The binder covers a patch of the SWIM-type domain-containing protein that is built from several strands, a short helical stretch and neighbouring loops. Hydrophobic side chains lie there among acidic and basic ones.

Target sequence: MQEKLKKAKKLVREGKVKIDLISRARIYFQVEGESEVHTVILDRERNRWSCDCAYFALKEKECSHILAAKIFLKKNLRK

The binder is a nanobody, a single antibody domain with three binding loops, CDR1 to CDR3, mounted on a framework.

Starting binder sequence: EVQLVESGGGVVQPGGSLRLSCVASRIDLSSLMVAWYRQTPGNQRDWLATININGRPFYADSVKGRFTVSRDNAKNTVYLQMNSLRPEDTALYYCRDLLNGYWGQGTLVTVSS

Here is the predicted structure of the unmutated complex.
């Protein structure tokens, strides 16, 4: 858990999180991992996060990519 | 209600090929990330491949080079092309909508001589 947070914070600090598209229903992120770029999606209507990485597919839990996107979004939210 | 239906399973000899289909209803697959899994009795499901909304595929090491995931948005279908099949590929194969968490019912693939 703490290791996941450290990885996520590092991704944000290194500028590896970008918002690709915002719609009323969804926010699409690109998160650069160590070897591949992953897509993270926030379904705003259900408040549901998903990622195309193996961890998310296997564990069905928040991966470091999702956590990085959450941190990034929180830092960049404006009123 | 979103429904995912797998098809294309069957019996095939080692070295053979099969193409599985995952058809979605009541939701546009072009806006989803879809993953393929397989399961044998008594074991956890194994992740095989994912295709994201822009068509970029990801593969587990165990199937890389043999399996190809693709999508045809006009048919609202995601495919898993399975080549060079081996007896250990025998399993029930599932697709899953990673965005919403829905599962298909599965299609059986049997590889035996």
């Amino acid at each position: 858990m703490q290791e996941k947070l450290k990885k996520a914070k590092k991704l944000v600090r290194e500028g590896k999180v970008k918002i690709d598209l915002i719609s009323r229903a969804r926010i699409y992120f690109q998160v650069e991992g160590e070897s591949e770029v992953h897509t993270v999606i926030l379904d705003r209507e259900r408040n549901r996060w998903s990622c195309d990485c193996a961890y998310f597919a296997l564990k069905e839990k928040e991966c470091s990519h999702i956590l990085a996107a959450k941190i990034f979004l929180k830092k960049n939210l404006r009123k | 209600e979103v429904q995912l239906v797998e098809s294309g399973g069957g019996v095939v000899q080692p070295g053979g090929s099969l193409r599985l289909s995952c058809v979605a209803s009541r939701i546009d697959l072009s806006s989803l990330m879809v993953a393929w899994y397989r399961q044998t009795p008594g074991n956890q499901r194994d992740w095989l491949a994912t295709i994201n909304i822009n068509g970029r595929p990801f593969y587990a090491d165990s199937v890389k080079g043999r399996f190809t995931v693709s999508r045809d948005n006009a048919k609202n279908t995601v495919y898993l092309q399975m080549n060079s099949l081996r007896p250990e590929d025998t399993a029930l194969y599932y697709c899953r909508d990673l965005l919403n968490g829905y599962w298909g019912q599965g299609t059986l693939v049997t590889v035996s001589s």

Residues are numbered sequentially along each chain, without an antibody numbering scheme. All structures and effects described here come from computation, and none from experiment. Each step makes one or more substitutions in the parent sequence, meaning the best binder so far.

Step 1 changes arginine 96 to leucine. In the parent, this CDR3 arginine rests against the target's Glu60 and forms a salt bridge with it, while lying near the like charge of the target's Arg48. The leucine variant is predicted to underperform the parent by a wide margin. It has no reliable placement on the target, so its contacts are unknown. Losing a polar partner for Glu60 probably costs more than relieving the repulsion gains.

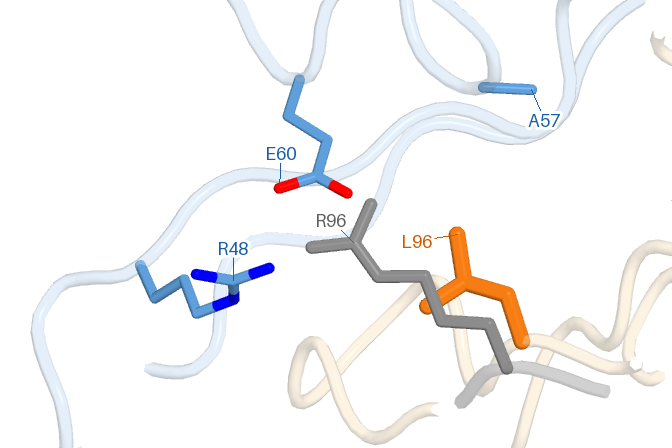
Arginine 96 to leucine near Arg48, Ala57 and Glu60, with the old side chain in gray, the new one in orange and target residues in blue. Only one of the repeated predictions is pictured each time, with dashes for its possible hydrogen bonds; a bond that most other predictions lack is treated as absent in the text.

Step 2 changes threonine 50 to aspartate, in CDR2, where the threonine lies against the target's Asp52. This binder should bind far less avidly than the parent. The model cannot place it with confidence, and a likely reason is repulsion between two carboxylates brought together.

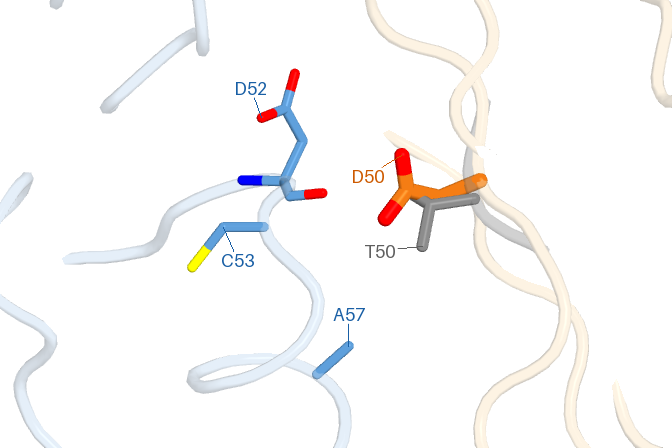
Threonine 50 to aspartate, beside the target's Asp52, Cys53 and Ala57.

Step 3 changes phenylalanine 58 to tyrosine. This CDR2 ring sits against the target's Glu36, His38 and Asp52. With tyrosine in place, predicted binding is much weaker than for the parent, and no dependable arrangement emerges. Only a hydroxyl has been added, so the site may have little room for it or no way to satisfy it.

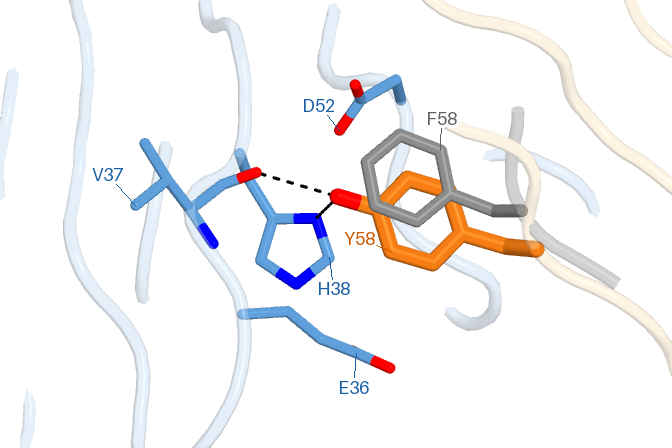
Phenylalanine 58 to tyrosine, among the target's Glu36, Val37, His38 and Asp52.

Step 4 changes leucine 98 to alanine, leucine 99 to phenylalanine and asparagine 100 to alanine, all in CDR3. Leu98 contacts the target's Phe56. Leu99 meets the target's Ile41 and makes a backbone hydrogen bond to its Arg48, and Asn100 hydrogen-bonds to its Arg46. Were the binder to take on all three, the expected result would be a large loss of binding. The complex becomes uncertain. Hydrophobic surface and a polar group are removed while bulk is added between them, and these effects cannot be separated.

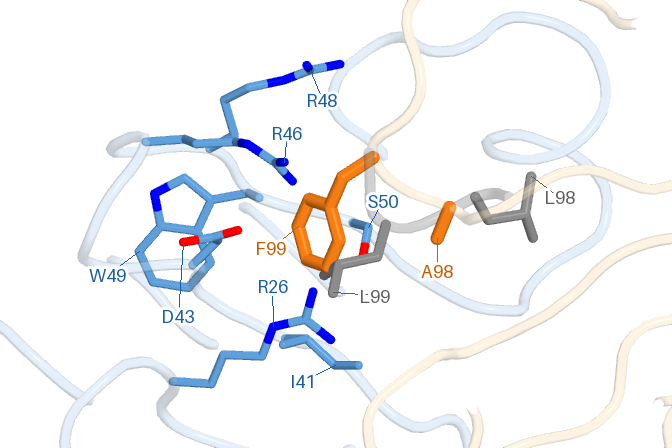
Leucine 99 to phenylalanine and leucine 98 to alanine, with target residues including Arg26, Ile41, Arg46 and Arg48.

Step 5 changes arginine 96 to tyrosine, replacing the binder's salt-bridge partner for the target's Glu60. The predicted effect on affinity is strongly detrimental, and the binder finds no settled position. Tyrosine can donate a hydrogen bond, but its long, rigid side chain may hold the hydroxyl where Glu60 cannot use it.

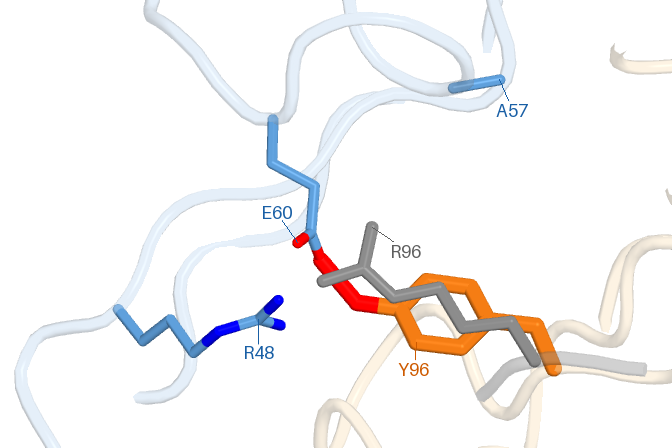
Arginine 96 to tyrosine, near the target's Arg48, Ala57 and Glu60.

Step 6 changes arginine 96 to isoleucine, at the same contact with the target's Glu60. This variant is predicted to fall far short of the parent, with no trustworthy docking. Like leucine, isoleucine offers a carboxylate nothing to bond with, which may explain their shared outcome.

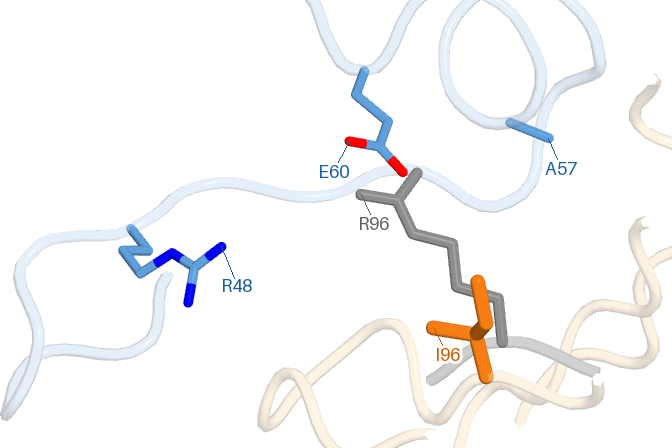
Arginine 96 to isoleucine, with the target's Arg48, Ala57 and Glu60.

Step 7 changes phenylalanine 58 to arginine, where the ring meets the target's Glu36, His38 and Asp52. The binder with arginine should bind less avidly than the parent, and its placement is unresolved. A positive charge might seem suited to two acidic neighbours, but it apparently cannot make up for the fit of the ring.

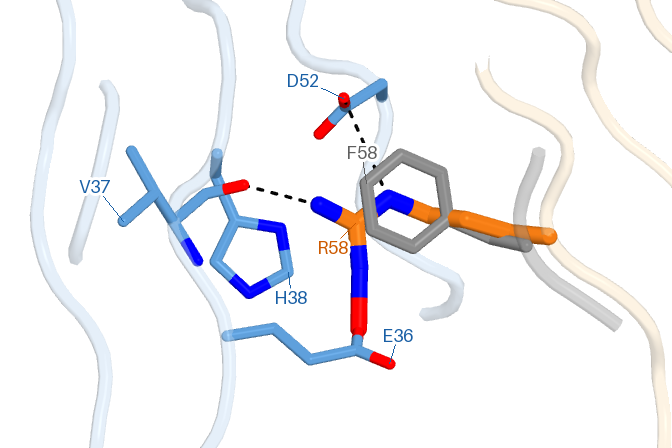
Phenylalanine 58 to arginine, beside the target's Glu36, His38 and Asp52.

Step 8 changes asparagine 52 to histidine, phenylalanine 58 to leucine and glycine 101 to aspartate. The binder's Asn52, in CDR2, contacts and hydrogen-bonds to the target's Asp52, which Phe58 also touches along with Glu36 and His38. Gly101, in CDR3, only grazes the target's Arg48. With these in place, computed binding is much weaker than for the parent, and no clear complex forms in the model. Disturbing two neighbours of Asp52 is a plausible cause, although no single substitution can be blamed.

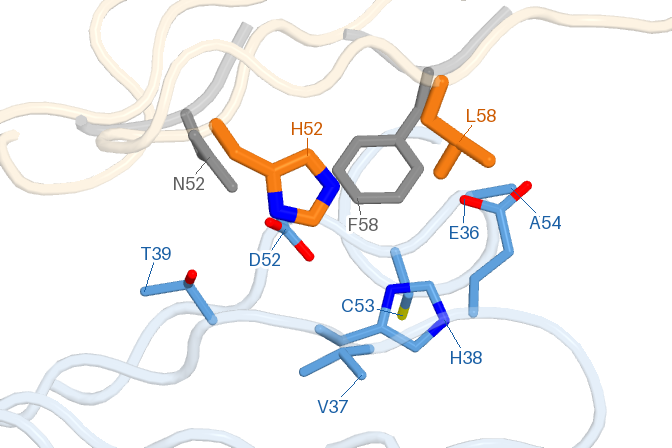
Phenylalanine 58 to leucine and asparagine 52 to histidine, around the target's Glu36, His38, Thr39 and Asp52.

Step 9 changes leucine 32 to isoleucine, threonine 50 to alanine and glycine 101 to lysine. Leu32, in CDR1, brushes the target's Arg26, Thr50 adjoins its Asp52, and Gly101 lightly meets its Arg48. Adopting this set would bring a large predicted loss of binding, and it leaves the binder's position in doubt. Alanine could leave a gap and lysine could repel Arg48, but neither idea is tested alone.

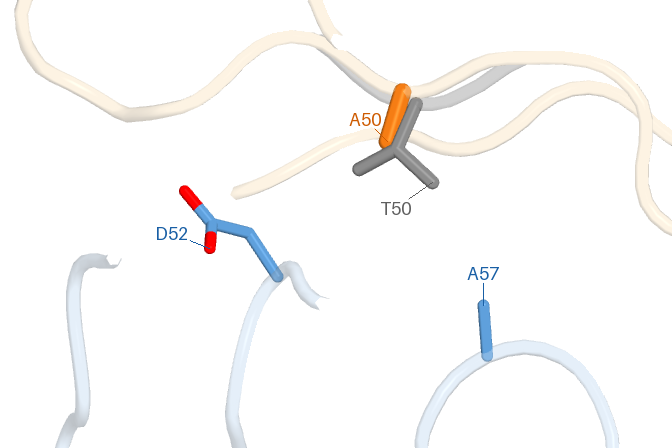
Threonine 50 to alanine, near the target's Asp52 and Ala57.

Step 10 changes phenylalanine 58 to aspartate, replacing the ring that lies on the target's Glu36, His38 and Asp52. The expected effect on affinity is severely detrimental, with no credible bound arrangement. Aspartate gives up the ring's surface and probably adds repulsion from both acids.

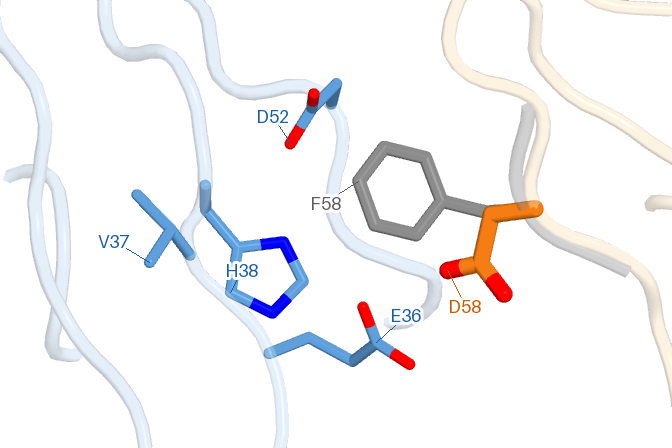
Phenylalanine 58 to aspartate, facing the target's Glu36, His38 and Asp52.

Step 11 changes arginine 96 to methionine, again at the salt bridge to the target's Glu60. The methionine variant is predicted to underperform the parent greatly, and it cannot be placed reliably. Methionine is long and flexible like arginine but donates no hydrogen bond, which suggests that reach alone is insufficient.

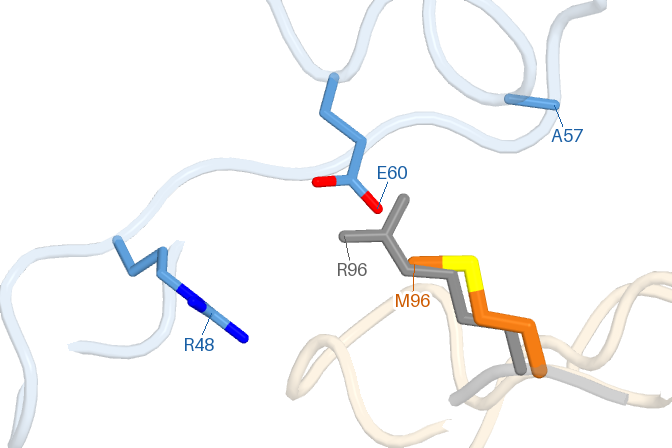
Arginine 96 to methionine, beside the target's Arg48, Ala57 and Glu60.

Step 12 changes asparagine 100 to lysine, where the asparagine hydrogen-bonds to the target's Arg46. This binder should bind less avidly than the parent, and its contacts remain undefined. Lysine cannot accept a hydrogen bond from arginine, and its charge is probably unwelcome in so basic a region.

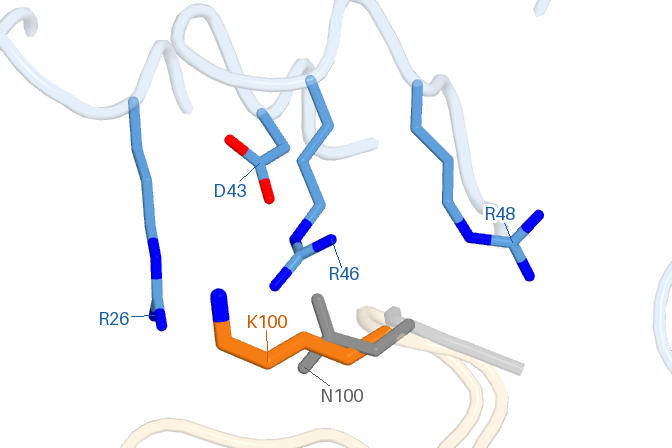
Asparagine 100 to lysine, near the target's Arg26, Asp43, Arg46 and Arg48.

Step 13 changes methionine 33 to phenylalanine. This CDR1 methionine lies across the target's Ile41, Ser50, Cys51 and Asp52. With phenylalanine in place, predicted binding is stronger than for the parent. The ring keeps those contacts and also reaches the target's Thr39, so a broad, flat side chain seems to cover this surface more fully. The substitution is carried forward into a new parent sequence.

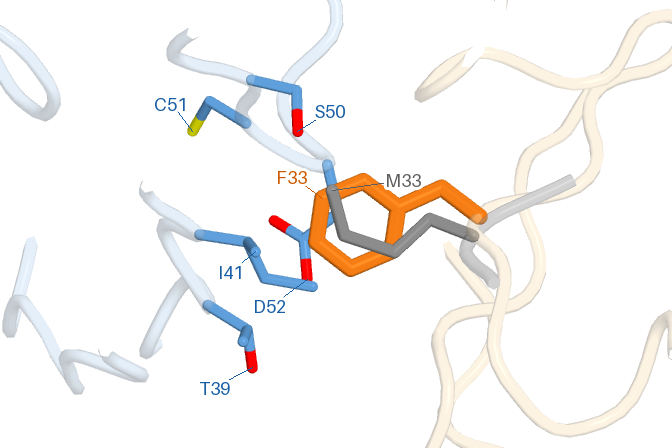
Methionine 33 to phenylalanine, over the target's Thr39, Ile41, Ser50, Cys51 and Asp52.

Step 14 changes leucine 99 to isoleucine. The leucine leans on the target's Ile41, and its backbone bonds to the target's Arg48. Were the binder to take on isoleucine, the expected result would be an improvement in binding. The new residue makes only glancing contact with the target's Arg26, Ile41, Arg48 and Ser50, which does not explain the gain. Elsewhere, the binder's Ile53 now meets Ile41 and its Arg96 settles against Glu60, so the benefit may come from a subtle reseating. Ile99 joins Phe33 in the parent sequence.

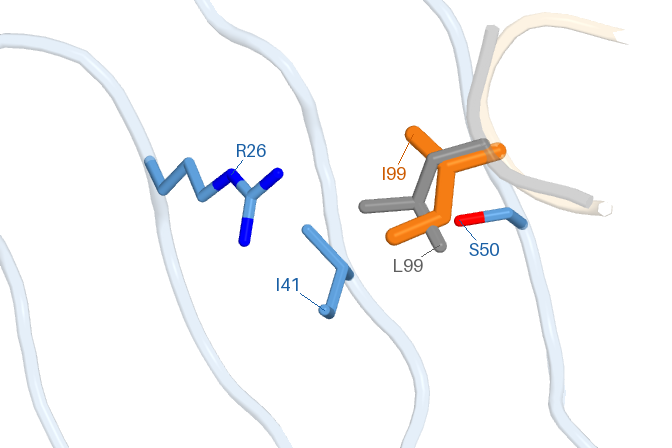
Leucine 99 to isoleucine, near the target's Arg26, Ile41 and Ser50.

Step 15 changes glycine 55 to arginine, arginine 56 to lysine and arginine 96 to histidine. In CDR2 of the current parent, Gly55 has no steady target contact and Arg56 hydrogen-bonds to the backbone of the target's Val37. Arg96 rests on the target's Glu60 and forms its salt bridge. The predicted effect on affinity is beneficial.

Arg55 likewise makes no lasting contact, while Lys56 keeps the Val37 bond and adds a salt bridge to the target's Glu36. His96 lies against Glu60 and hydrogen-bonds to it, and the binder's Leu98 gains contact with the target's Phe56 and Glu60. Credit cannot be divided, but position 96 apparently can do without a salt bridge when a suitable polar contact remains. All three substitutions enter the parent sequence.

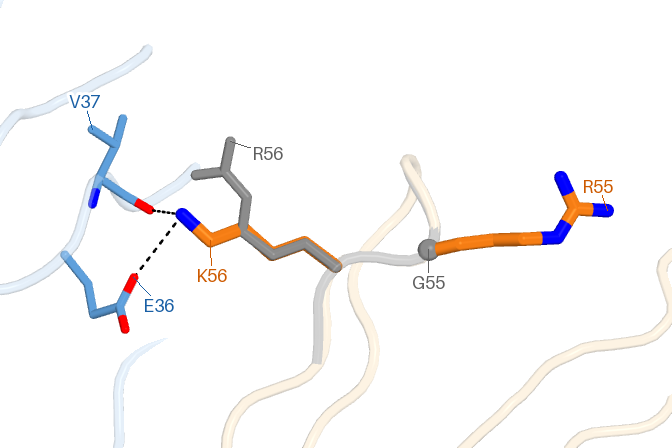
Arginine 56 to lysine and glycine 55 to arginine, with the target's Glu36 and Val37.

Step 16 changes serine 31 to valine, phenylalanine 33 to aspartate and leucine 98 to phenylalanine. Ser31, in CDR1, makes a backbone hydrogen bond to the target's Arg26. Phe33 covers the target's Thr39, Ile41 and Ser50 to Asp52, and Leu98 meets its Phe56, Ala57 and Glu60. The variant is predicted to perform far below the parent and has no convincing placement. Trading the ring for an acid beside the target's Asp52 is a likely cause, though the other substitutions may contribute.

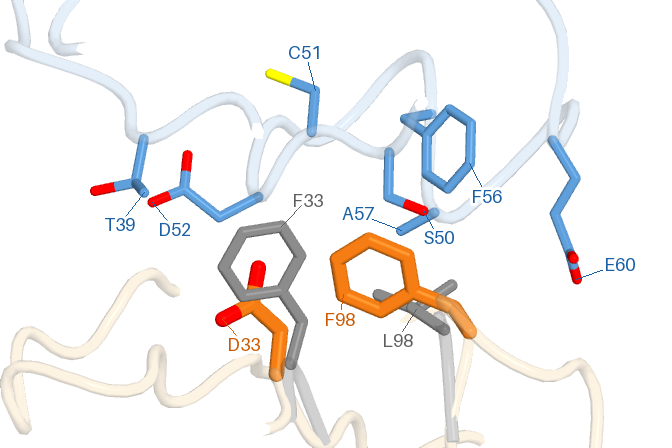
Phenylalanine 33 to aspartate and leucine 98 to phenylalanine, laid onto the parent's pose near the target's Thr39, Asp52, Phe56 and Glu60.

Step 17 changes asparagine 52 to tyrosine, where the binder's asparagine touches and hydrogen-bonds to the target's Asp52. This binder should bind much less avidly than the parent. The tyrosine lies against the target's Thr39 instead, and the hydrogen bond disappears. The binder's Ile53 loses the target's Tyr28 and Ile41, and Lys56 loses its salt bridge to Glu36, although Ile99 gains contact with the target's Arg26. The bulky ring probably displaces CDR2.

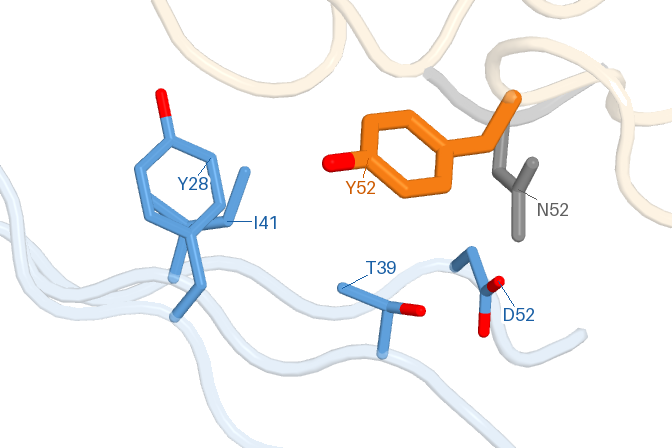
Asparagine 52 to tyrosine, among the target's Tyr28, Thr39, Ile41 and Asp52.

Step 18 changes phenylalanine 33 to leucine, where the ring spans the target's Thr39, Ile41, Ser50, Cys51 and Asp52. With leucine in place, modelled binding is weaker than for the parent. Leucine keeps the other contacts but, like methionine, misses Thr39. The binder's Ile53 also loses the target's Ile41, and Leu98 loses its Ala57. Hydrophobicity alone seems to be worth less here than the ring's breadth.

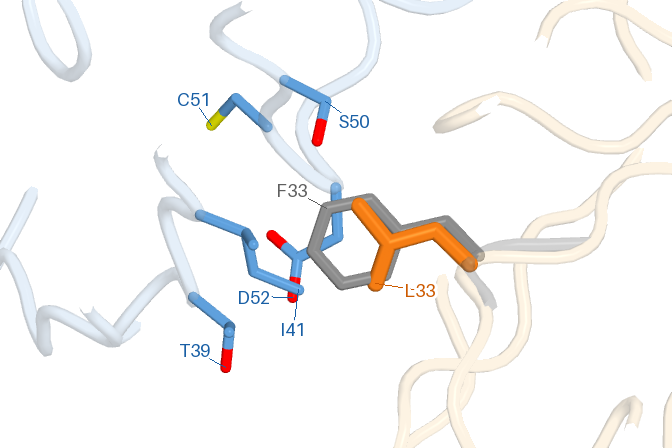
Phenylalanine 33 to leucine, over the target's Thr39, Ile41, Ser50, Cys51 and Asp52.

The best design overall is the one from step 15, carrying Phe33, Arg55, Lys56, His96 and Ile99. It is predicted to bind far better than the starting binder, and its interface is modelled with confidence.

Final binder sequence: EVQLVESGGGVVQPGGSLRLSCVASRIDLSSLFVAWYRQTPGNQRDWLATININRKPFYADSVKGRFTVSRDNAKNTVYLQMNSLRPEDTALYYCHDLINGYWGQGTLVTVSS

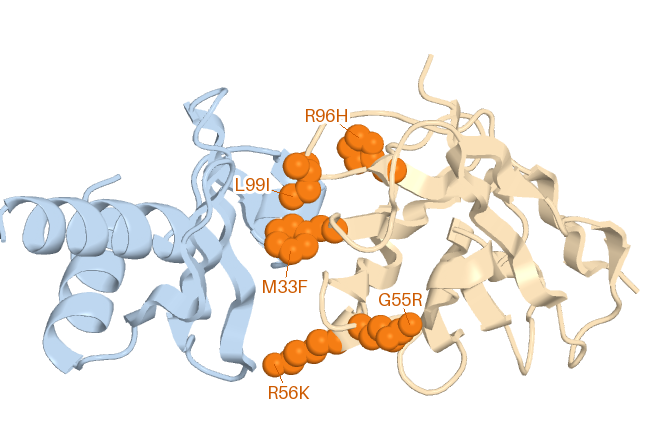
The whole final complex, with the target in pale blue, the binder in pale orange and the side chains that differ from the start as orange spheres.

For this target, the predictions favor a close fit around its Asp52. The binder supplies a broad aromatic ring at 33 that extends to the target's Thr39, a small neutral threonine at 50, a compact hydrogen-bonding asparagine at 52 and an unmodified phenyl ring at 58. Beside these, the binder's Ile53 covers the target's Tyr28 and Ile41, and Lys56 pairs with its Glu36.

Toward the target's helix, the favored design has a polar partner for Glu60 at 96, histidine in the best combination, and a leucine at 98 against Phe56 and Ala57. The framework residues Tyr37 and Trp47 also meet this helix, though they were never varied. On the basic side, isoleucine is preferred to leucine at 99, whose backbone bonds to the target's Arg48 in the final model. A neutral Asn100 bonds to the target's Arg46, and the backbone of Ser31 to its Arg26.

The predictions argue against acidic side chains facing the target's Asp52, lysine beside its Arg46, a bulky ring at binder position 52, even an added hydroxyl at 58, and nonpolar residues or tyrosine at 96.